# Design review: a minibinder for an iron-only hydrogenase system regulator

The starting design was a 66-residue minibinder that laid one strand and two helices against a bacterial iron-only hydrogenase system regulator.

Starting design: GEEFEGAQGYVSFTDKDLLPAAKKFKAKVRKFLKERAEKGEDDPEEILDDVLKMQKGFVEKLFKNQ

Target, possibly one domain of the protein: METRVALIGILIDDPDAVEKVNQILHQSSRWIVGRMGIPYHARNINIISVVVDAPQDEISRMSGLIGKLSGVTAKIAYAKLPNHEA

Predicted starting complex, target first:
């Protein structure tokens, strides 16, 4: 199965959503290469950055689950990797 | 949260050799956020776009074979 490397940027402005986001990420942990969480205290926002190496439909599924949560914004960027061959 | 020390910030990679670079990158993002807040240029949507661009560049360097 073909996989892609994607970056999922997650902005959380409702602190009650943080655990929900973490639960979704935990369920998808097999696809996660790395993750970073950064609180932004000046605006009471949490930013989570996730790197996944996963099939396109799995990337779409997890980002959709995250993005539909109240108080959560998700954006995707795809990494171009010179050495990632089919 | 207790998953990665809660809201104090965290970084985790499956390849432990990447953690030092990832921690330096996390510090770079925190500095960026602090500078944007001090300038009053901290619109959340713009911040997310910029952080995602920074992360993309970081990841592409990591996967470029060292």
């Amino acid at each position: 199965m073909e996989t892609r490397v994607a970056l999922i940027g997650i902005l959380i402005d409702d602190p009650d959503a943080v655990e929900k986001v973490n639960q979704i990420l935990h369920q998808s942990s097999r696809w996660i290469v790395g993750r970073m969480g950064i609180p932004y205290h000046a605006r009471n926002i949490n930013i989570i950055s996730v790197v996944v190496d996963a099939p396109q439909d799995e990337i779409s599924r997890m980002s959709g689950l995250i993005g539909k949560l109240s108080g959560v914004t998700a954006k995707i960027a795809y990494a171009k990797l010179p050495n990632h061959e089919a | 949260g207790e998953e990665f020390e809660g809201a104090q910030g965290y970084v985790s990679f499956t390849d432990k050799d990447l953690l030092p670079a990832a921690k330096k990158f996390k510090a770079k993002v925190r500095k960026f956020l602090k500078e944007r807040a001090e300038k009053g240029e901290d619109d959340p949507e713009e911040i997310l776009d910029d952080v995602l661009k920074m992360q993309k560049g970081f990841v592409e360097k990591l996967f470029k074979n060292q």

Binder Tyr10, Ser12 and Thr14 formed backbone hydrogen bonds with target Gly37, Arg35 and Val33. The first helix covered target Met36, Ile38 and Tyr40, while the second crossed the target's sheet around Leu7, Ser49 and Lys75. All structures and binding outcomes here were predicted, not measured.

## 1. Tyr10 to Val, Glu45 to Trp, Phe63 to Val

This mutant underperformed the starting design badly in silico and was dropped. Originally, Tyr10 lay along the target strand, Glu45 formed a salt bridge with target Lys75, and Phe63 touched target Leu81. The mutant could not be placed reliably, so its contacts offered no explanation.

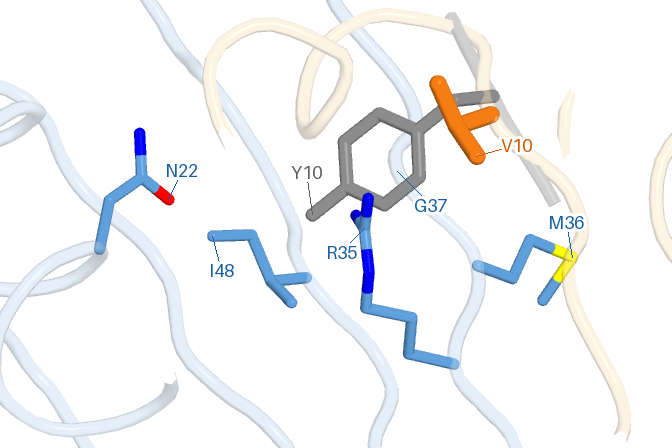
Tyr10 to Val, with the old side chain gray, the new one orange, and target residues including Arg35, Met36 and Gly37 blue. Each close-up shows one of several predicted models, with close polar atoms joined by dashes; some don't hold up in repeat predictions, and the text doesn't count them.

## 2. Phe25 to His

Histidine brought a predicted gain, making this mutant the running best. Both rings rested on target Met36 from the first helix, while neighboring binder Lys26 gained a hydrogen bond to the backbone of target Gly37. The smaller, more polar ring may have suited this edge of the sheet.

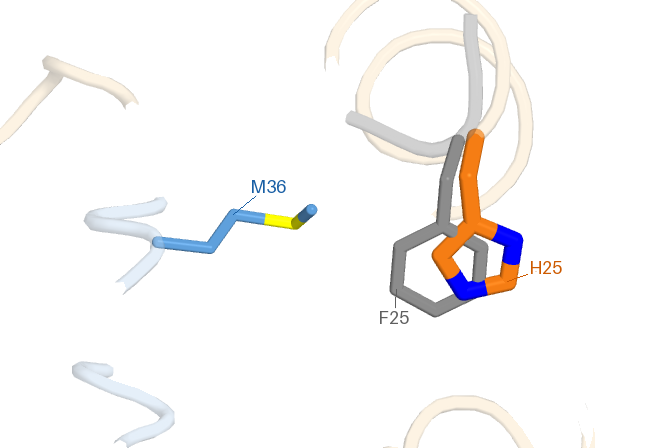
Phe25 to His beside target Met36.

## 3. Phe4 to Leu

The modelled interaction was about as strong as before, and Phe4 stayed. Neither side chain at this loop position held a steady target contact, consistent with the neutral result.

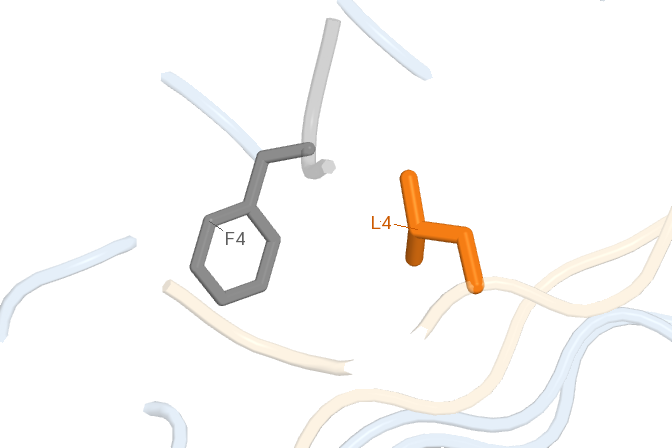
Phe4 to Leu, with the old binder overlaid on the new pose and no target residue near enough to draw.

## 4. Leu33 to Arg

By the model, this mutant was far less likely to bind, and it was discarded. Leucine on the first helix had contacted target Tyr40 and Ile47. Arginine still touched the tyrosine but lost both the isoleucine and a backbone hydrogen bond, suggesting that a long, charged side chain fitted this hydrophobic patch poorly.

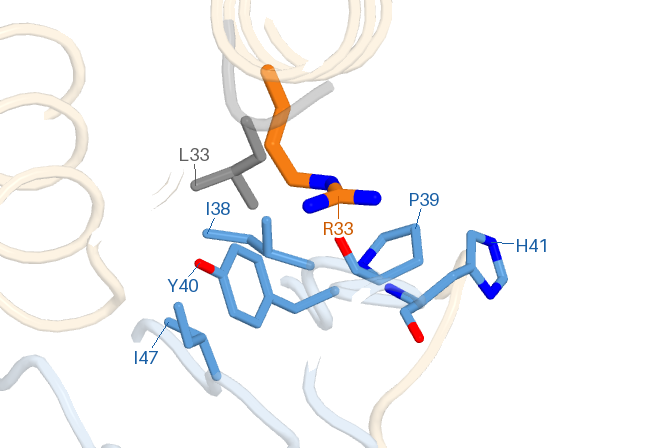
Leu33 to Arg near target Ile38, Tyr40 and Ile47.

## 5. Ser12 to Glu, Leu19 to Ile, Gln55 to Asn

These changes made little predicted difference and were not kept. Glu12 preserved the backbone pairing with target Arg35, and position 19 stayed off the interface. Asn55 retained the hydrogen bond to target Ser49, so the shorter amide apparently still reached.

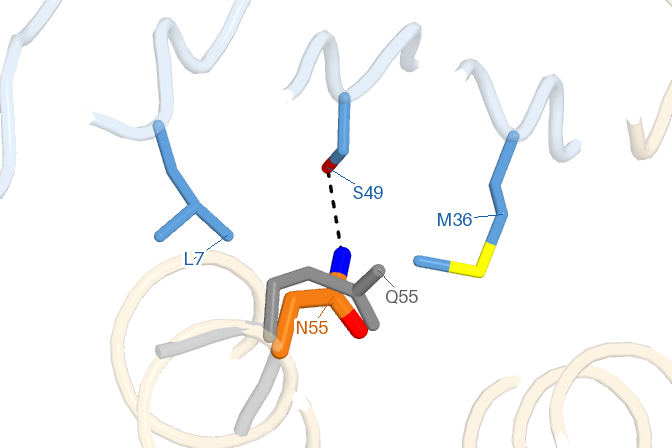
Gln55 to Asn with target Leu7, Met36 and Ser49.

## 6. Phe13 to Met

Methionine roughly matched the running best in silico, and Phe13 remained. The ring had rested against target Gly34, whereas methionine only grazed that residue and target Val33. Contacts gained elsewhere, including binder Val11 on target Met36, may have compensated.

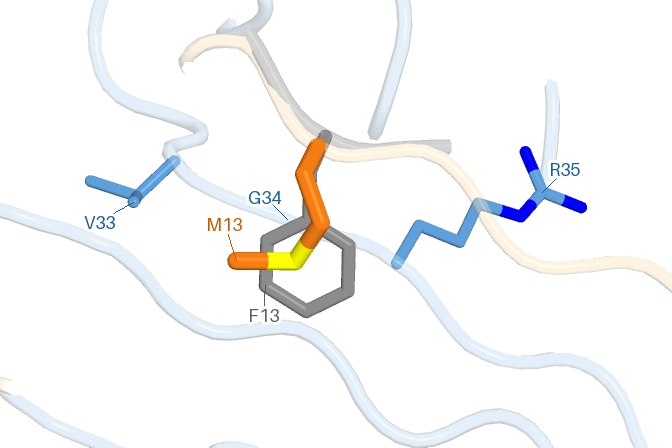
Phe13 to Met alongside target Val33, Gly34 and Arg35.

## 7. Glu45 to Arg

Reversing this charge produced neither a predicted gain nor a loss, so Glu45 stayed. In the running best, this second-helix glutamate only brushed target Lys75, and arginine found no steady partner. There was probably little to lose.

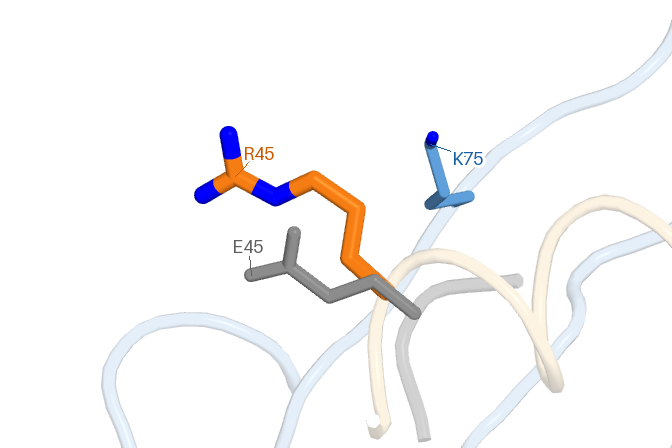
Glu45 to Arg near target Lys75.

## 8. Leu52 to Ile, Glu60 to Asp, Lys64 to Gln

The modelled interaction got weaker, and the mutant was set aside. Ile52 gained target Gly9 but lost target Ile76 and Ala77. The shorter Asp60 gave up a hydrogen bond to the backbone of target Lys80, and Gln64 let go of target Pro82. Any of these could have mattered.

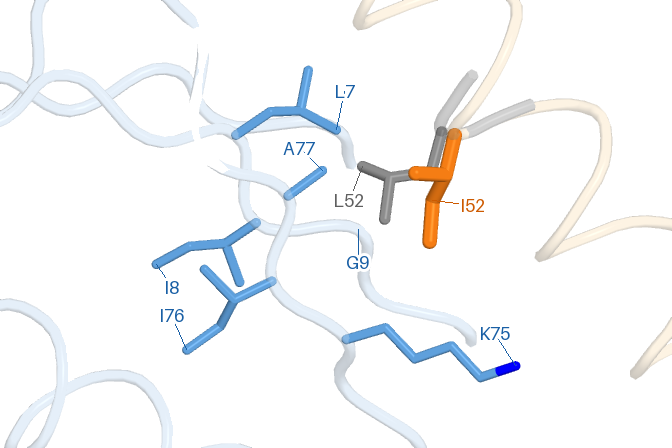
Leu52 to Ile among target Leu7, Gly9, Lys75 and Ala77.

## 9. Gly9 to Ser

The serine mutant outperformed the running best in silico and replaced it. Just ahead of the binder strand, glycine had skimmed target Gly37 and Pro39. Serine settled against target Ile38, while binder Tyr10 and Val11 gained contacts with target Met36. A less flexible residue may have steadied the entry to the strand.

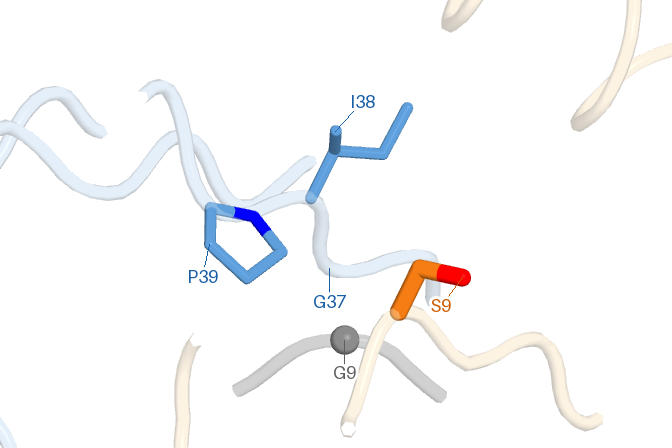
Gly9 to Ser beside target Gly37, Ile38 and Pro39.

## 10. Leu48 to Phe, Gln55 to Asn, Phe58 to Val

Together, these second-helix changes made binding more likely by the model, and all were carried forward. Phe48 kept leucine's contacts with target Gly9, Leu11, Thr73 and Lys75 and added target Ile10, plausibly because the glycine left room for a ring. Asn55 held the hydrogen bond to target Ser49, and Val58 lightly touched target Met36 where phenylalanine had made no steady contact. No change could be credited individually.

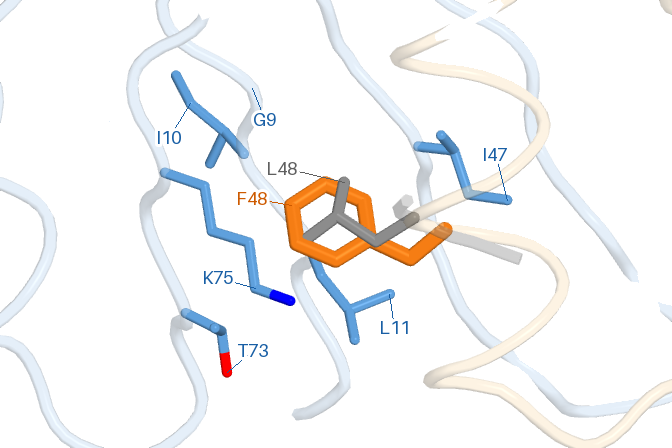
Leu48 to Phe over target Gly9, Ile10, Leu11, Thr73 and Lys75.

## 11. Phe4 to Tyr, Pro44 to Ala, Ile47 to Leu

A large predicted loss ruled this combination out. By this stage Phe4 lay against target Asn22, Leu25 and Ile48, and tyrosine held none of them. Ala44 lost proline's contact with target Arg43, while binder position 47 switched from target Ile47 to target Tyr40. Release of the loop may have contributed, but the effects were not separable.

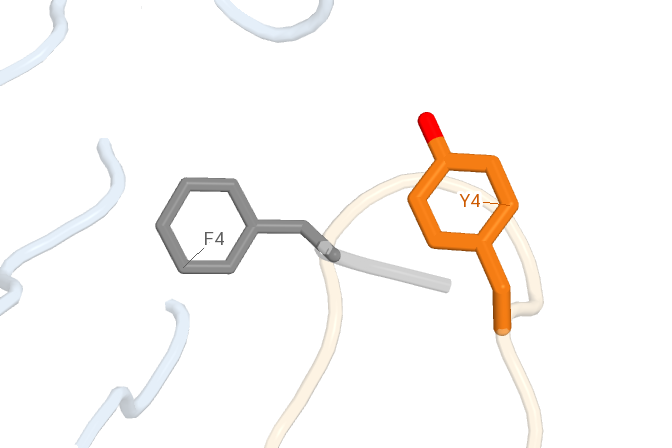
Phe4 to Tyr, with the old binder superimposed on the new pose and no target residue close enough to show.

## 12. Gln8 to Met, Val11 to Glu, Leu33 to Val

The modelled interaction became much weaker, leaving the running best in place. Position 8 remained peripheral, but Glu11 lost valine's contact with target Met36, and the shorter Val33 kept target Tyr40 without reaching target Ile38. Reduced hydrophobic packing at either site was a plausible cause.

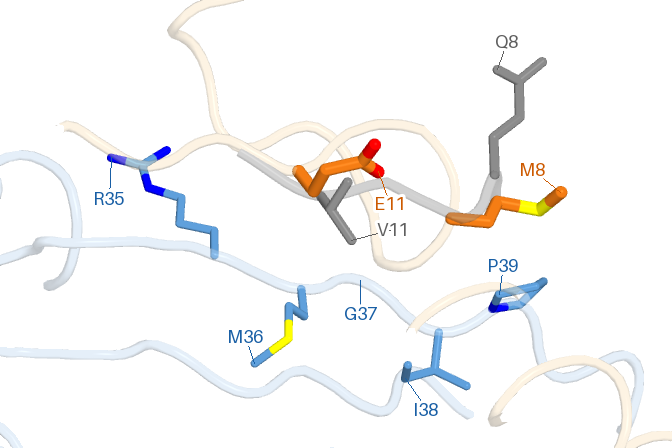
Gln8 to Met and Val11 to Glu along target Arg35 through Pro39.

## 13. Phe63 to Ile

Isoleucine underperformed in silico and was not adopted. Near the end of the second helix, phenylalanine had spanned target Val33 and Leu81, whereas isoleucine reached only the leucine. The ring's longer reach appeared useful.

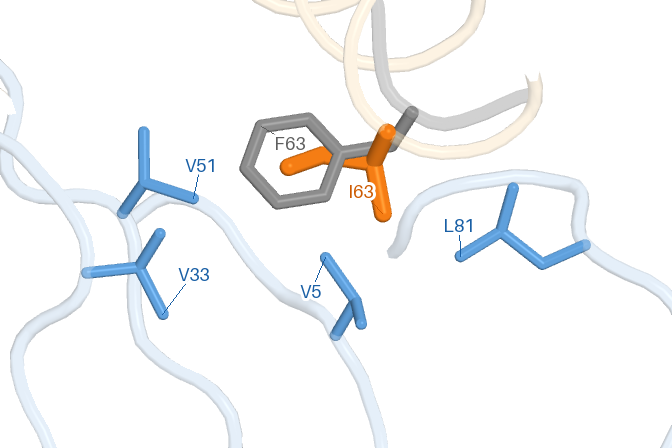
Phe63 to Ile among target Val5, Val33, Val51 and Leu81.

## 14. Asn55 to Phe

This change caused a large predicted loss, so Asn55 stayed. The ring added contacts with target Leu7, Val50 and Val51 but could not keep the hydrogen bond to target Ser49. Binder Thr14 also lost its backbone pairing with target Val33, suggesting that the bulk disturbed the neighboring strand.

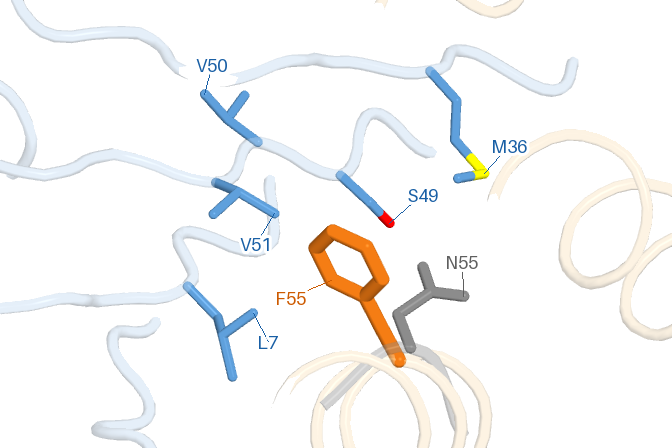
Asn55 to Phe against target Leu7, Met36, Ser49 and Val51.

## 15. Tyr10 to Phe

By the model, this mutant was about as likely to bind, and Tyr10 was retained. Phenylalanine preserved the packing along target Arg35 through Gly37 and the backbone hydrogen bond, and also touched target Ile48. The hydroxyl seemed dispensable.

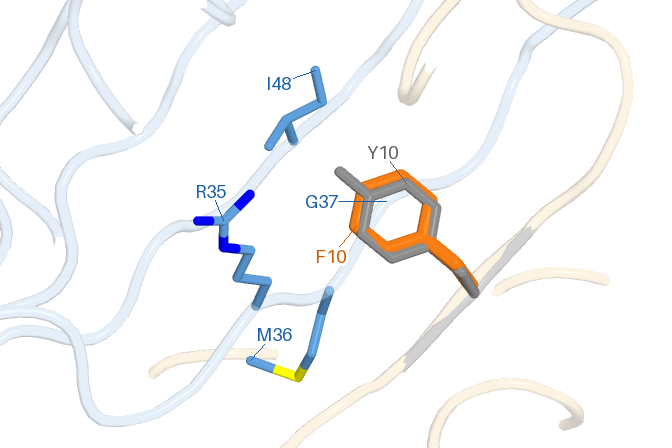
Tyr10 to Phe with target Arg35, Met36, Gly37 and Ile48.

## 16. Val11 to Ser, Ala37 to Thr, Lys56 to Met

The mutant fell far below the running best in silico and was rejected. Ser11 lost valine's contact with target Met36, Thr37 traded packing on target Tyr40 for a hydrogen bond, and Met56 added target Ala77 and Ala79. The binder shifted, and its Tyr10 lost the backbone pairing with target Gly37, although which change drove this was unclear.

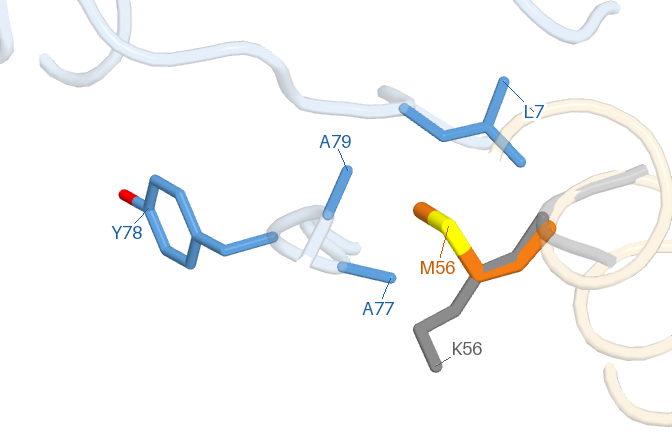
Lys56 to Met near target Leu7, Ala77, Tyr78 and Ala79.

## The best design and what the target wants

Mutant 10 was the overall best, far outperforming the start in silico with a confidently predicted interface. It carried Gly9 to Ser, Phe25 to His, Leu48 to Phe, Gln55 to Asn and Phe58 to Val.

Final design: GEEFEGAQSYVSFTDKDLLPAAKKHKAKVRKFLKERAEKGEDDPEEIFDDVLKMNKGVVEKLFKNQ

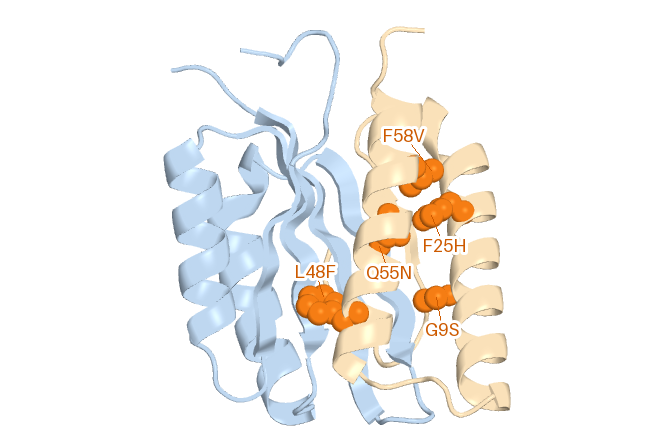
The final complex, with the target pale blue, the binder pale orange and side chains that differ from the start as orange spheres.

The predictions favored a binder whose positions 10, 12 and 14 paired through the backbone with target Gly37, Arg35 and Val33. Around that pairing, they preferred serine at binder position 9 and histidine at 25, and accepted tyrosine or phenylalanine at 10. A hydrophobic residue at 11 probably helped cover target Met36, though polar replacements were tried only alongside other changes.

On the helices, the favored arrangement put Leu33 against target Ile38 and Tyr40, Phe63 across target Val33 and Leu81, and an amide at 55 hydrogen-bonded to target Ser49. Support for binder Phe48, Leu52 and Glu60 came only from combined changes. The predictions argued most directly against arginine at 33, a bulky aromatic at 55 and a smaller aliphatic side chain at 63, and they did not reward extra packing when strand pairing was lost.